# Designing a minibinder for a bacterial HEAT repeat domain-containing protein

Target: MENQQDTASTLKMIADYMEKGFLDNIVDMFKRDKSLYLLIGSLIGDERSRVRIGTVALVETLKAKDADNLLSAIAGIAEFLNASNATIRGDAAYLLGIIGHRDALAFLKENTNDENELVRETVEEAIEEIKDRDADA

Starting binder: MEEESEEVKRLEEEIIRLIKLAKRQLRIILSEGKPDLKEISEEMREDFKFIIEIAKKESDKSEPVKRLLDEFLEEFKEMIKELKEKEE

Predicted starting complex, target first:
């Protein structure tokens, strides 16, 4: 089975469940199957803004209920800080800020000179959010 | 109940962040140069439908969400207008 088809089906189900308020079921799926966290990197790298927006919504829910397992997604998301598409770069930086873990700092700091001003702002905001949270560690 | 209030506040904050993300995406897309106004408008409608539907449901219960949704839609209109003027 190709994960690309599973990824598209999973995102569609997540969007449907978010509309109906069934996010707890999705969180339970991720808690039972750690391999689903690997989909987060693939999802934030999608060229469609709708898929990336849904990915952020998923991660916000997972952060509230299963934050420790989100750490495994950081490297996969960070790969897209160097994507050719500026909206993907911005969304990846935004998502790393939402996760808020110090493991993302090195990746973000390597990418503070993006040619797109809005991407640069997003990276800087993510760094500040992580520094504020890292003070608790 | 306090639990209902906390759930509503969490949902409100999540929707606010998603609207802000959509606004940032829209601005980046336009900054990277998309010459076909009609194609951009149709593509963005499909891409942002998810957030608009969620925000509409919450906007009846949340003035901050209603205000941000209205601002997002107004910014979208203004950006389309500016793109039309650039093409002319």
């Amino acid at each position: 089975m190709e994960n690309q088809q599973d990824t598209a089906s999973t995102l569609k189900m997540i969007a449907d469940y978010m509309e109906k308020g069934f996010l707890d079921n999705i969180v339970d799926m991720f808690k039972r199957d750690k391999s689903l966290y690997l989909l987060i990197g693939s999802l934030i790298g999608d060229e469609r803004s709708r898929v990336r927006i849904g990915t952020v919504a998923l991660v916000e829910t997972l952060k509230a209920k299963d934050a420790d397992n989100l750490l495994s997604a950081i490297a996969g998301i960070a790969e897209f800080l160097n994507a050719s598409n500026a909206t993907i770069r911005g969304d990846a930086a935004y998502l790393l800020g939402i996760i808020g873990h110090r493991d993302a700092l090195a990746f973000l700091k390597e990418n503070t000179n993006d040619e797109n001003e809005l991407v640069r702002e997003t990276v800087e905001e993510a760094i500040e959010e992580i520094k504020d949270r890292d003070a608790d560690a | 109940m306090e639990e209902e209030s906390e759930e509503v506040k969490r949902l409100e904050e999540e929707i606010i962040r998603l609207i802000k993300l959509a606004k940032r995406q829209l601005r980046i897309i336009l900054s990277e140069g998309k010459p076909d106004l009609k194609e951009i408008s149709e593509e963005m409608r499909e891409d942002f439908k998810f957030i608009i539907e969620i925000a509409k449901k919450e906007s009846d219960k949340s003035e901050p969400v209603k205000r941000l949704l209205d601002e997002f839609l107004e910014e979208f209109k203004e950006m389309i207008k500016e793109l039309k003027e650039k093409e002319e």

All structures and effects reported here come from a computer model's assessment of the interface, not from measurement.

## The helical faces around target I53 and Y94

Problem 1. Is L18P/R24Y/F48K a predicted upgrade over the starting binder, the first running best? Binder L18 touches target V56 and A57, R24 bonds to target T122 and E125, and F48 meets target I53.

Solution. No, it's a large downgrade, with no reliable binding mode. Proline probably disrupts helix 1, though all three edits could contribute.

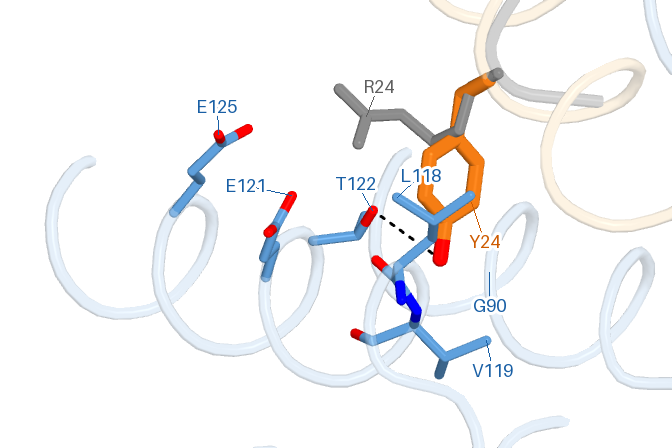
R24Y near target L118, T122 and E125, with the old side chain gray, the new one orange and the target blue. Dashes in these pictures mark polar contacts in a single prediction; a bond that most other predictions lack is treated as absent in the text.

Problem 2. State whether Q25W/S31N/F48H/E53D is predicted to favour binding. Binder Q25 and F48 touch target I53, Q25 and S31 hydrogen-bond to target D91 and N116 respectively, and E53 has no lasting contact.

Solution. It is strongly unfavourable, and the model cannot place the binder confidently. Tryptophan may be too bulky at 25.

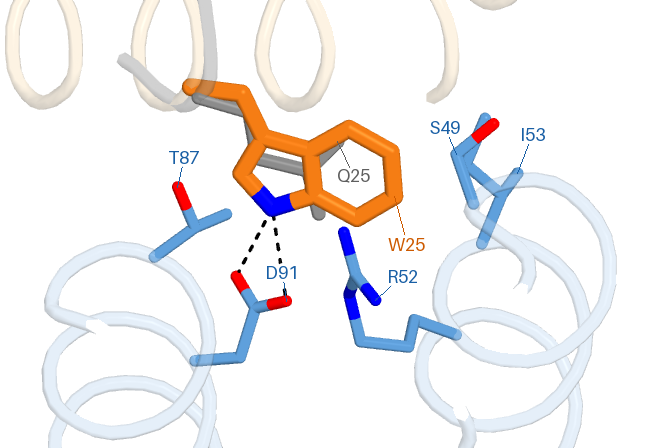
Q25W near target I53, T87 and D91.

Problem 3. Explain how R17H/R24Y/I28S/E46D changes predicted binding. Binder R17 and R24 form salt bridges with target E60 and E125 respectively, I28 lies against target A86, T87 and L118, and E46 grazes target R50.

Solution. It erodes binding severely, leaving the pose uncertain. Removing two positive charges and a hydrophobic side chain plausibly costs too much.

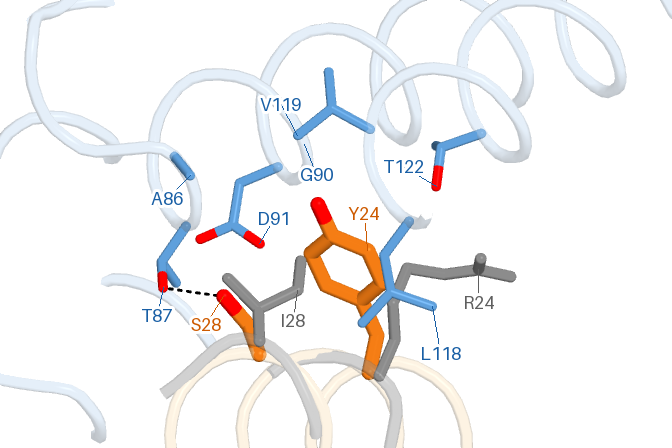
R24Y/I28S near target A86, T87, L118 and T122.

Problem 4. Would you expect R17E/E32P/D47Q to make a stronger or weaker binder? Binder R17 pairs with target E60, E32 contacts target A86 and N116, and D47 touches target S49 and R50.

Solution. Much weaker, with no dependable complex predicted. E17 could repel target E60, and proline may distort the helix.

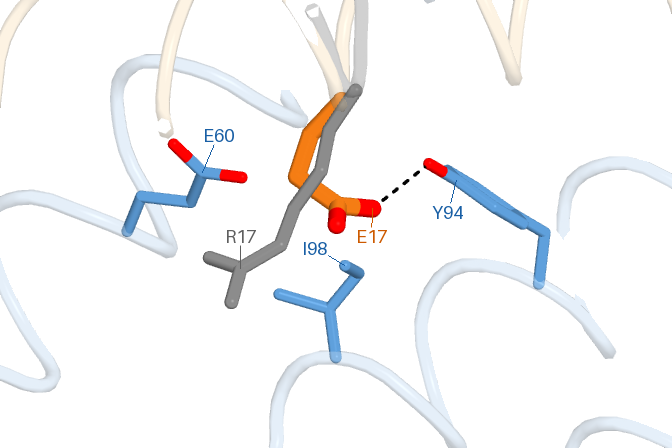
R17E near target E60 and Y94.

Problem 5. Is A22K/Q25M/D47E a predicted upgrade? Binder A22 brushes target I53, Q25 contacts target I53 and D91, and D47 meets target S49 and R50.

Solution. No, it's a steep downgrade, without a trustworthy pose. Longer side chains may crowd this region.

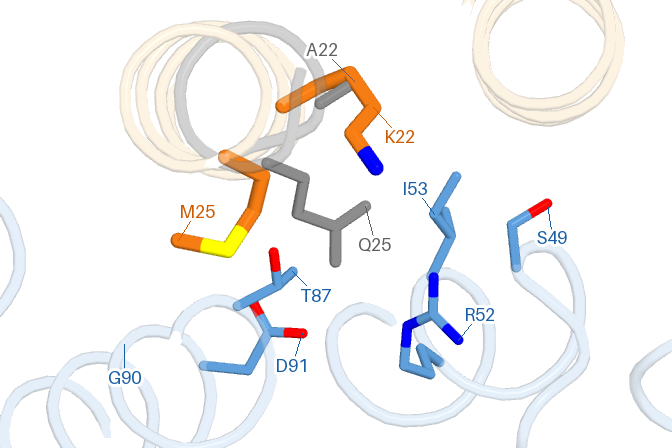
A22K/Q25M near target I53 and D91.

Problem 6. State whether Q25I/E53N is predicted to favour binding. Binder Q25 touches target I53 and hydrogen-bonds to target D91, while E53 makes no regular contact.

Solution. It is favourable, and becomes the running best. I25 gives up the hydrogen bond but nestles against target S49, I53, T87 and D91, and binder F50 reaches target G54. With N53 still unengaged, compact hydrophobic packing at 25 is the likelier cause.

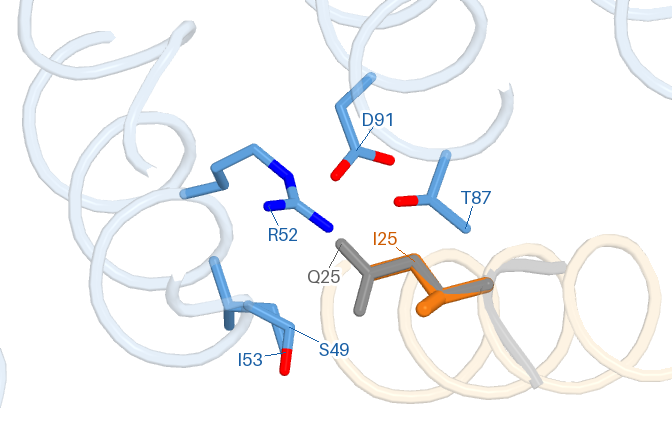
Q25I near target S49, I53, T87 and D91.

Problem 7. Explain how L21I/I28T/E43D changes predicted binding. Binder L21 contacts target I53, V56, D91 and Y94, I28 covers target A86, T87 and L118, and E43 hydrogen-bonds to target S49.

Solution. It erodes binding sharply, and no convincing pose remains. These conservative edits alter branching, polarity and reach, any of which could spoil a close fit.

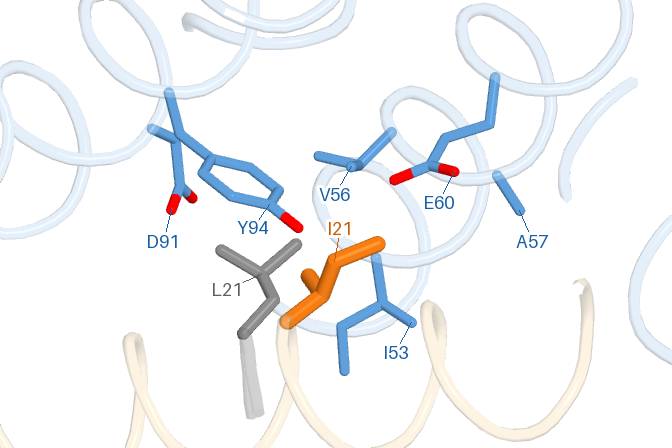
L21I near target I53, V56 and Y94.

Problem 8. Would you expect R17K/L21Q to make a stronger or weaker binder? Binder R17 bonds to target E60 and Y94, and L21 sits among target I53, V56, D91 and Y94.

Solution. Far weaker in this sequence context. The predicted placement is unreliable, so contacts cannot explain why.

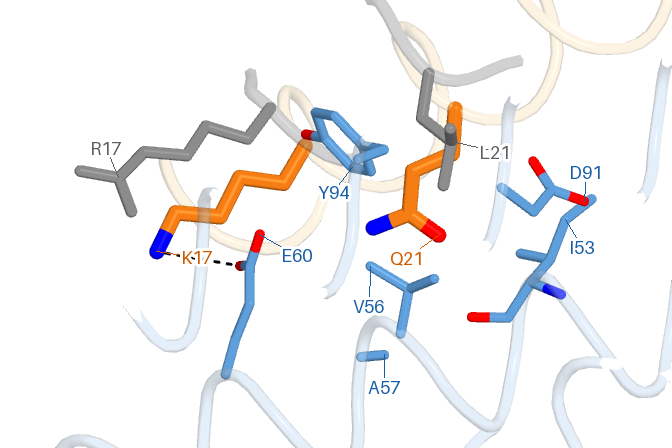
R17K/L21Q near target V56, E60, D91 and Y94.

Problem 9. Is R17G/E46H a predicted upgrade? Binder R17 has a salt bridge to target E60 and a backbone hydrogen bond with target Y94, while E46 rests on target R50.

Solution. No, it's a downgrade. G17 only skims target Y94, and H46 hardly reaches target R50. The lost salt bridge and glycine's flexibility probably both hurt.

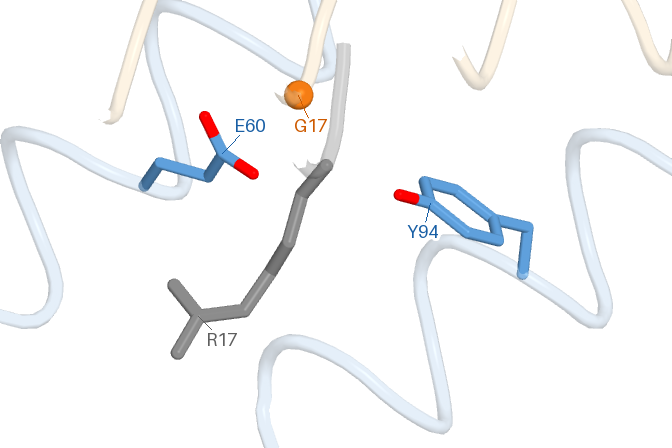
R17G near target E60 and Y94.

Problem 10. State whether R17T/I25Y is predicted to favour binding. Binder R17 pairs with target E60, and I25 touches target S49, I53, T87 and D91.

Solution. It is highly unfavourable, with no settled pose. Even G17 allows a complex, which casts suspicion on the bulky tyrosine.

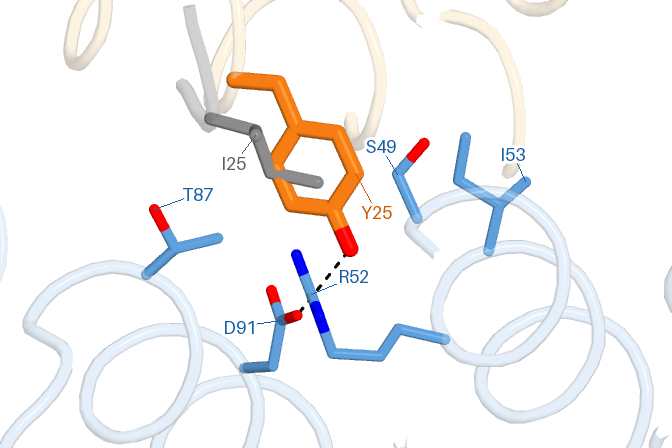
I25Y near target I53, T87 and D91.

Problem 11. Explain how A22V/I25Y/R27M/E46D changes predicted binding. Binder A22 and R27 graze target I53 and L118 respectively, I25 sits between target I53 and T87, and E46 meets target R50.

Solution. It erodes binding heavily, and the docking is uncertain. Every design with an aromatic at 25 fares badly, suggesting limited room, though none tests it alone.

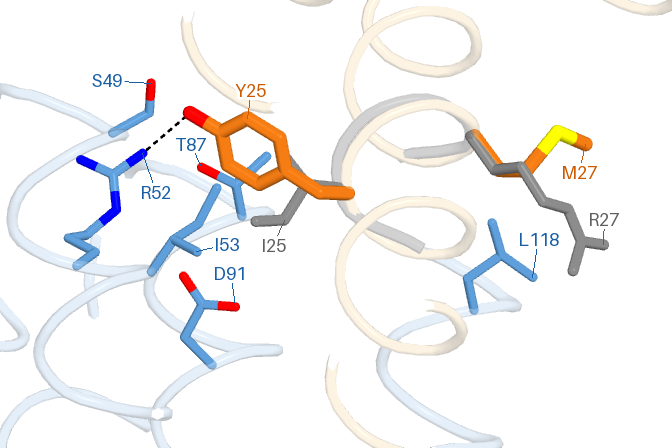
I25Y/R27M near target I53, T87 and L118.

## Helix 1 beside target E60 and D91

Problem 12. Would you expect E14L/R17K/L21Q/R27K to make a stronger or weaker binder? Binder E14 and R17 both touch target E60, L21 contacts target I53, V56, D91 and Y94, and R27 brushes target L118.

Solution. Stronger, by prediction, so this becomes the running best. L14 lies on target A57 and E60, K17 keeps the salt bridge, and K27 stays peripheral. Q21 retains leucine's contacts and adds hydrogen bonds to target D91 and the backbone of target R52.

R17K/L21Q alone fares badly in design 8, so E14L/R27K makes the difference. Relieving repulsion between binder E14 and target E60 is the likelier explanation.

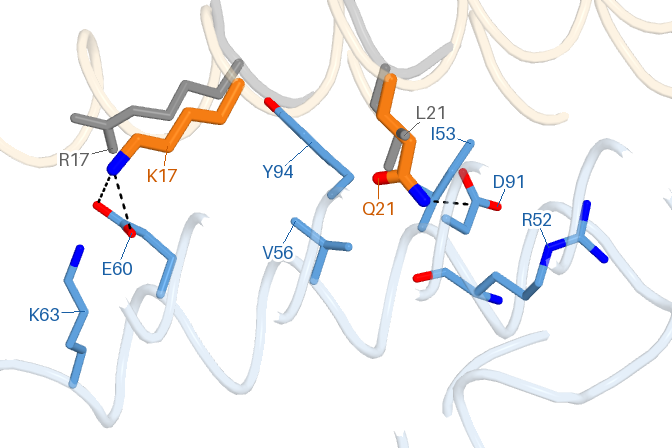
R17K/L21Q near target R52, E60, D91 and Y94.

Problem 13. Is Q21K/D47H a predicted upgrade? Binder Q21 hydrogen-bonds to target R52 and D91, and D47 bonds to target S49 and touches target I53.

Solution. No, it's a major downgrade, with no credible pose. Lysine's charge may be hard to bury at 21, and histidine may fit poorly at 47.

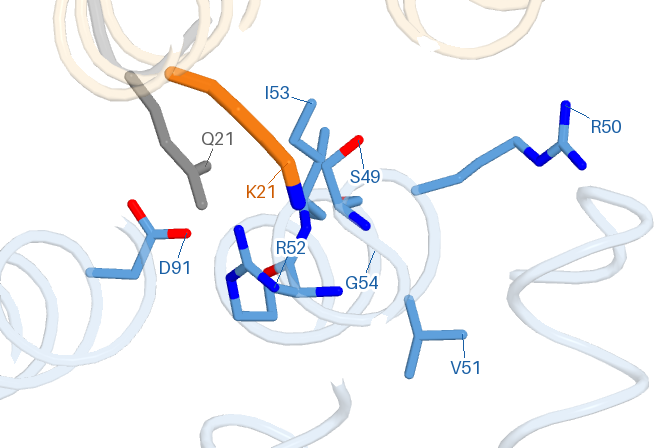
Q21K laid onto the earlier design's pose, near target R52, I53 and D91.

## The flanks at target R50 and E125

Problem 14. State whether R24K/S31N/E43N/E46Q is predicted to favour binding. Binder R24 contacts target D91, Y94 and T122, S31 and E43 hydrogen-bond to target N116 and S49 respectively, and E46 pairs with target R50.

Solution. It looks neutral and is not kept. K24 pairs with target E125 and N31 touches target L118, while N43 and Q46 largely disengage. Binder F48 and I51 now reach target I53, perhaps offsetting the losses.

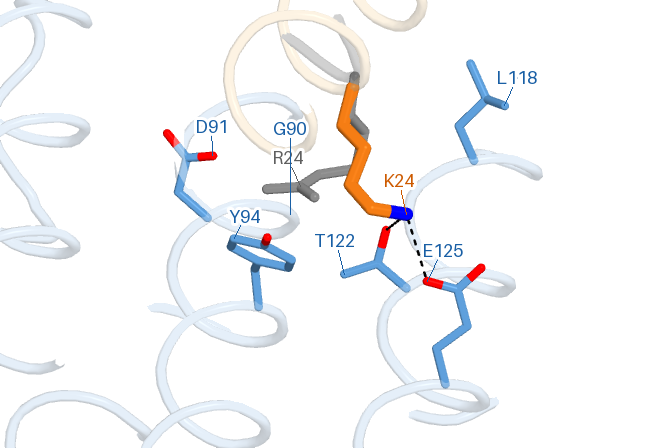
R24K near target D91, Y94 and E125.

Problem 15. Explain how E13K/P35Y/E46K changes predicted binding. Binder E13 is near target E60, loop residue P35 has no persistent contact, and E46 forms a salt bridge with target R50.

Solution. It boosts binding and becomes the running best. K13 and Y35 make no lasting contact. K46 sits by target R50 despite their like charges, but binder E43 and D47 now pair with that arginine, and binder F50 gains target M18. These shifts, or less repulsion at target E60, may explain the gain.

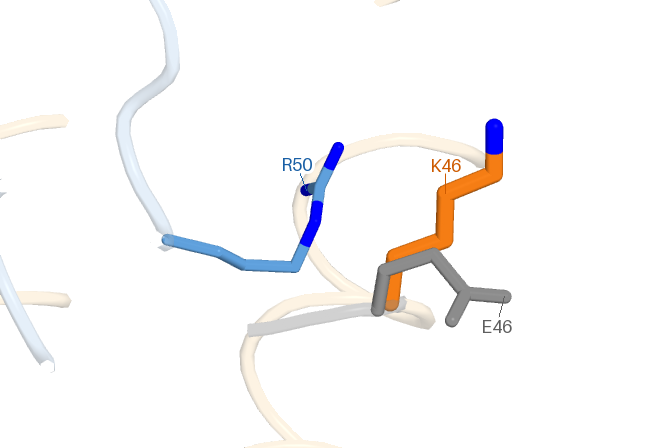
E46K near target R50.

Problem 16. Would you expect K20R/R24M/F50Y/N53Q to make a stronger or weaker binder? Binder K20 and R24 both pair with target E125, F50 spans target M18, E19, G21, R50, I53 and G54, and N53 grazes target K20 and G21.

Solution. Weaker, the model predicts. M24 settles against target G90, D91, Y94 and T122, but both bridges to target E125 vanish. Y50 keeps only target G21, and Q53 disengages. Lost charge pairing and aromatic packing are both plausible causes.

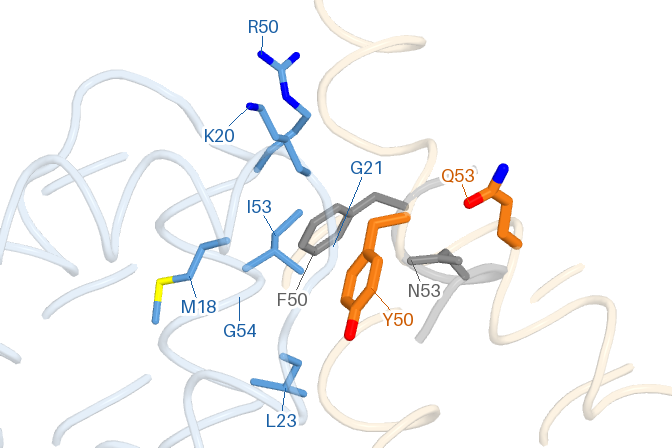
F50Y/N53Q near target M18, G21 and I53.

## Helix 3 and the interface rim

Problem 17. Is L73K/E87S a predicted upgrade? Both binder residues lie in helix 3, without regular target contact.

Solution. No, it's a sideways move, and is not kept. Both positions stay out of the interface, which probably explains it.

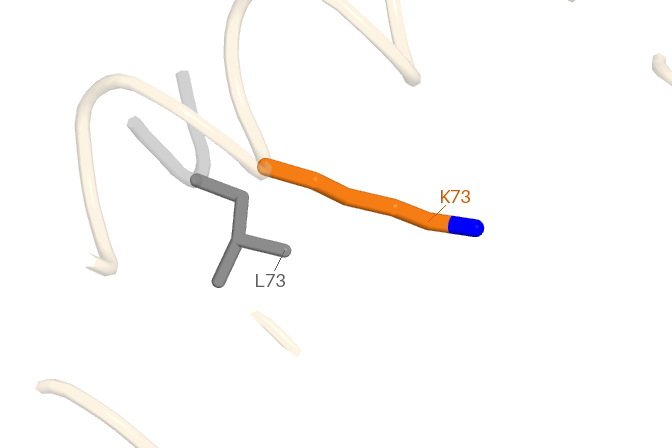
L73K, with no target residue close enough to draw.

Problem 18. State whether I29L/L30V/E88Q is predicted to favour binding. Binder I29 touches target T87, while L30 and E88 make no sustained contact.

Solution. It looks neutral, so the running best stands. L29 still meets target T87, suggesting that either hydrophobic shape serves.

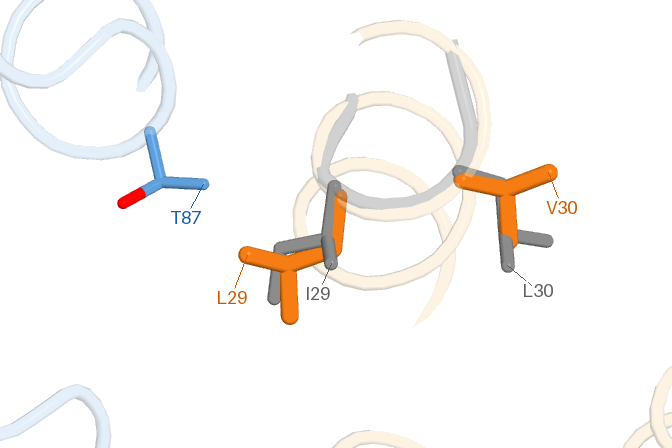
I29L/L30V near target T87.

Problem 19. Explain how L14A/K17R/E43L changes predicted binding. Binder L14 covers target A57 and E60, K17 pairs with target E60, and E43 pairs with target R50.

Solution. It erodes binding. A14 loses target A57, and L43 loses its salt bridge. R17 adds a bridge to target E129 but approaches positive target R133, while binder K20 lets go of target Y94 and E125. The losses apparently outweigh the new pairing.

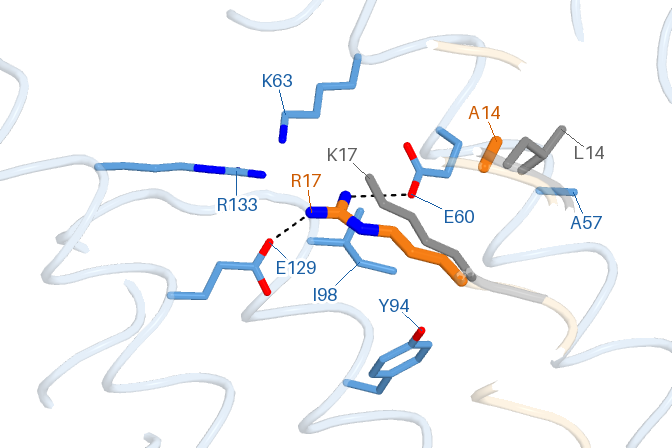
L14A/K17R near target A57, E60, E129 and R133.

## What this target wants

Design 15 is the overall best, combining the edits of designs 6, 12 and 15. Its interface is confidently modelled, and its predicted binding far exceeds the starting binder's.

Final binder: MEEESEEVKRLEKLIIKLIKQAKRILKIILSEGKYDLKEISEEMRKDFKFIINIAKKESDKSEPVKRLLDEFLEEFKEMIKELKEKEE

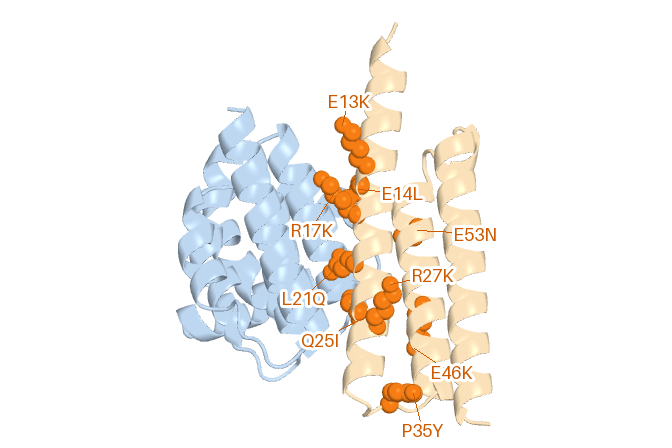
The final complex, with the target pale blue, the binder pale orange and changed side chains as orange spheres.

Most edits come in groups, so single-position preferences are inferences. On binder helix 1, the predictions favour aliphatic side chains at 14, 18, 25 and 28, covering the target from A57 and I53 to T87 and L118. Glutamine at 21 bonds to target R52 and D91, but succeeds only alongside E14L/R27K. Positive residues at 17, 20 and 24 complement target E60 and E125.

On binder helix 2, they favour phenylalanine at 50, spreading from target M18 to G54, and acids at 43 and 47 facing target R50. The tested positions in helix 3 appear to matter little.

The predictions argue against prolines in helix 1, aromatics at 25, lysine at 21, small polar residues at 28, and acids facing target E60.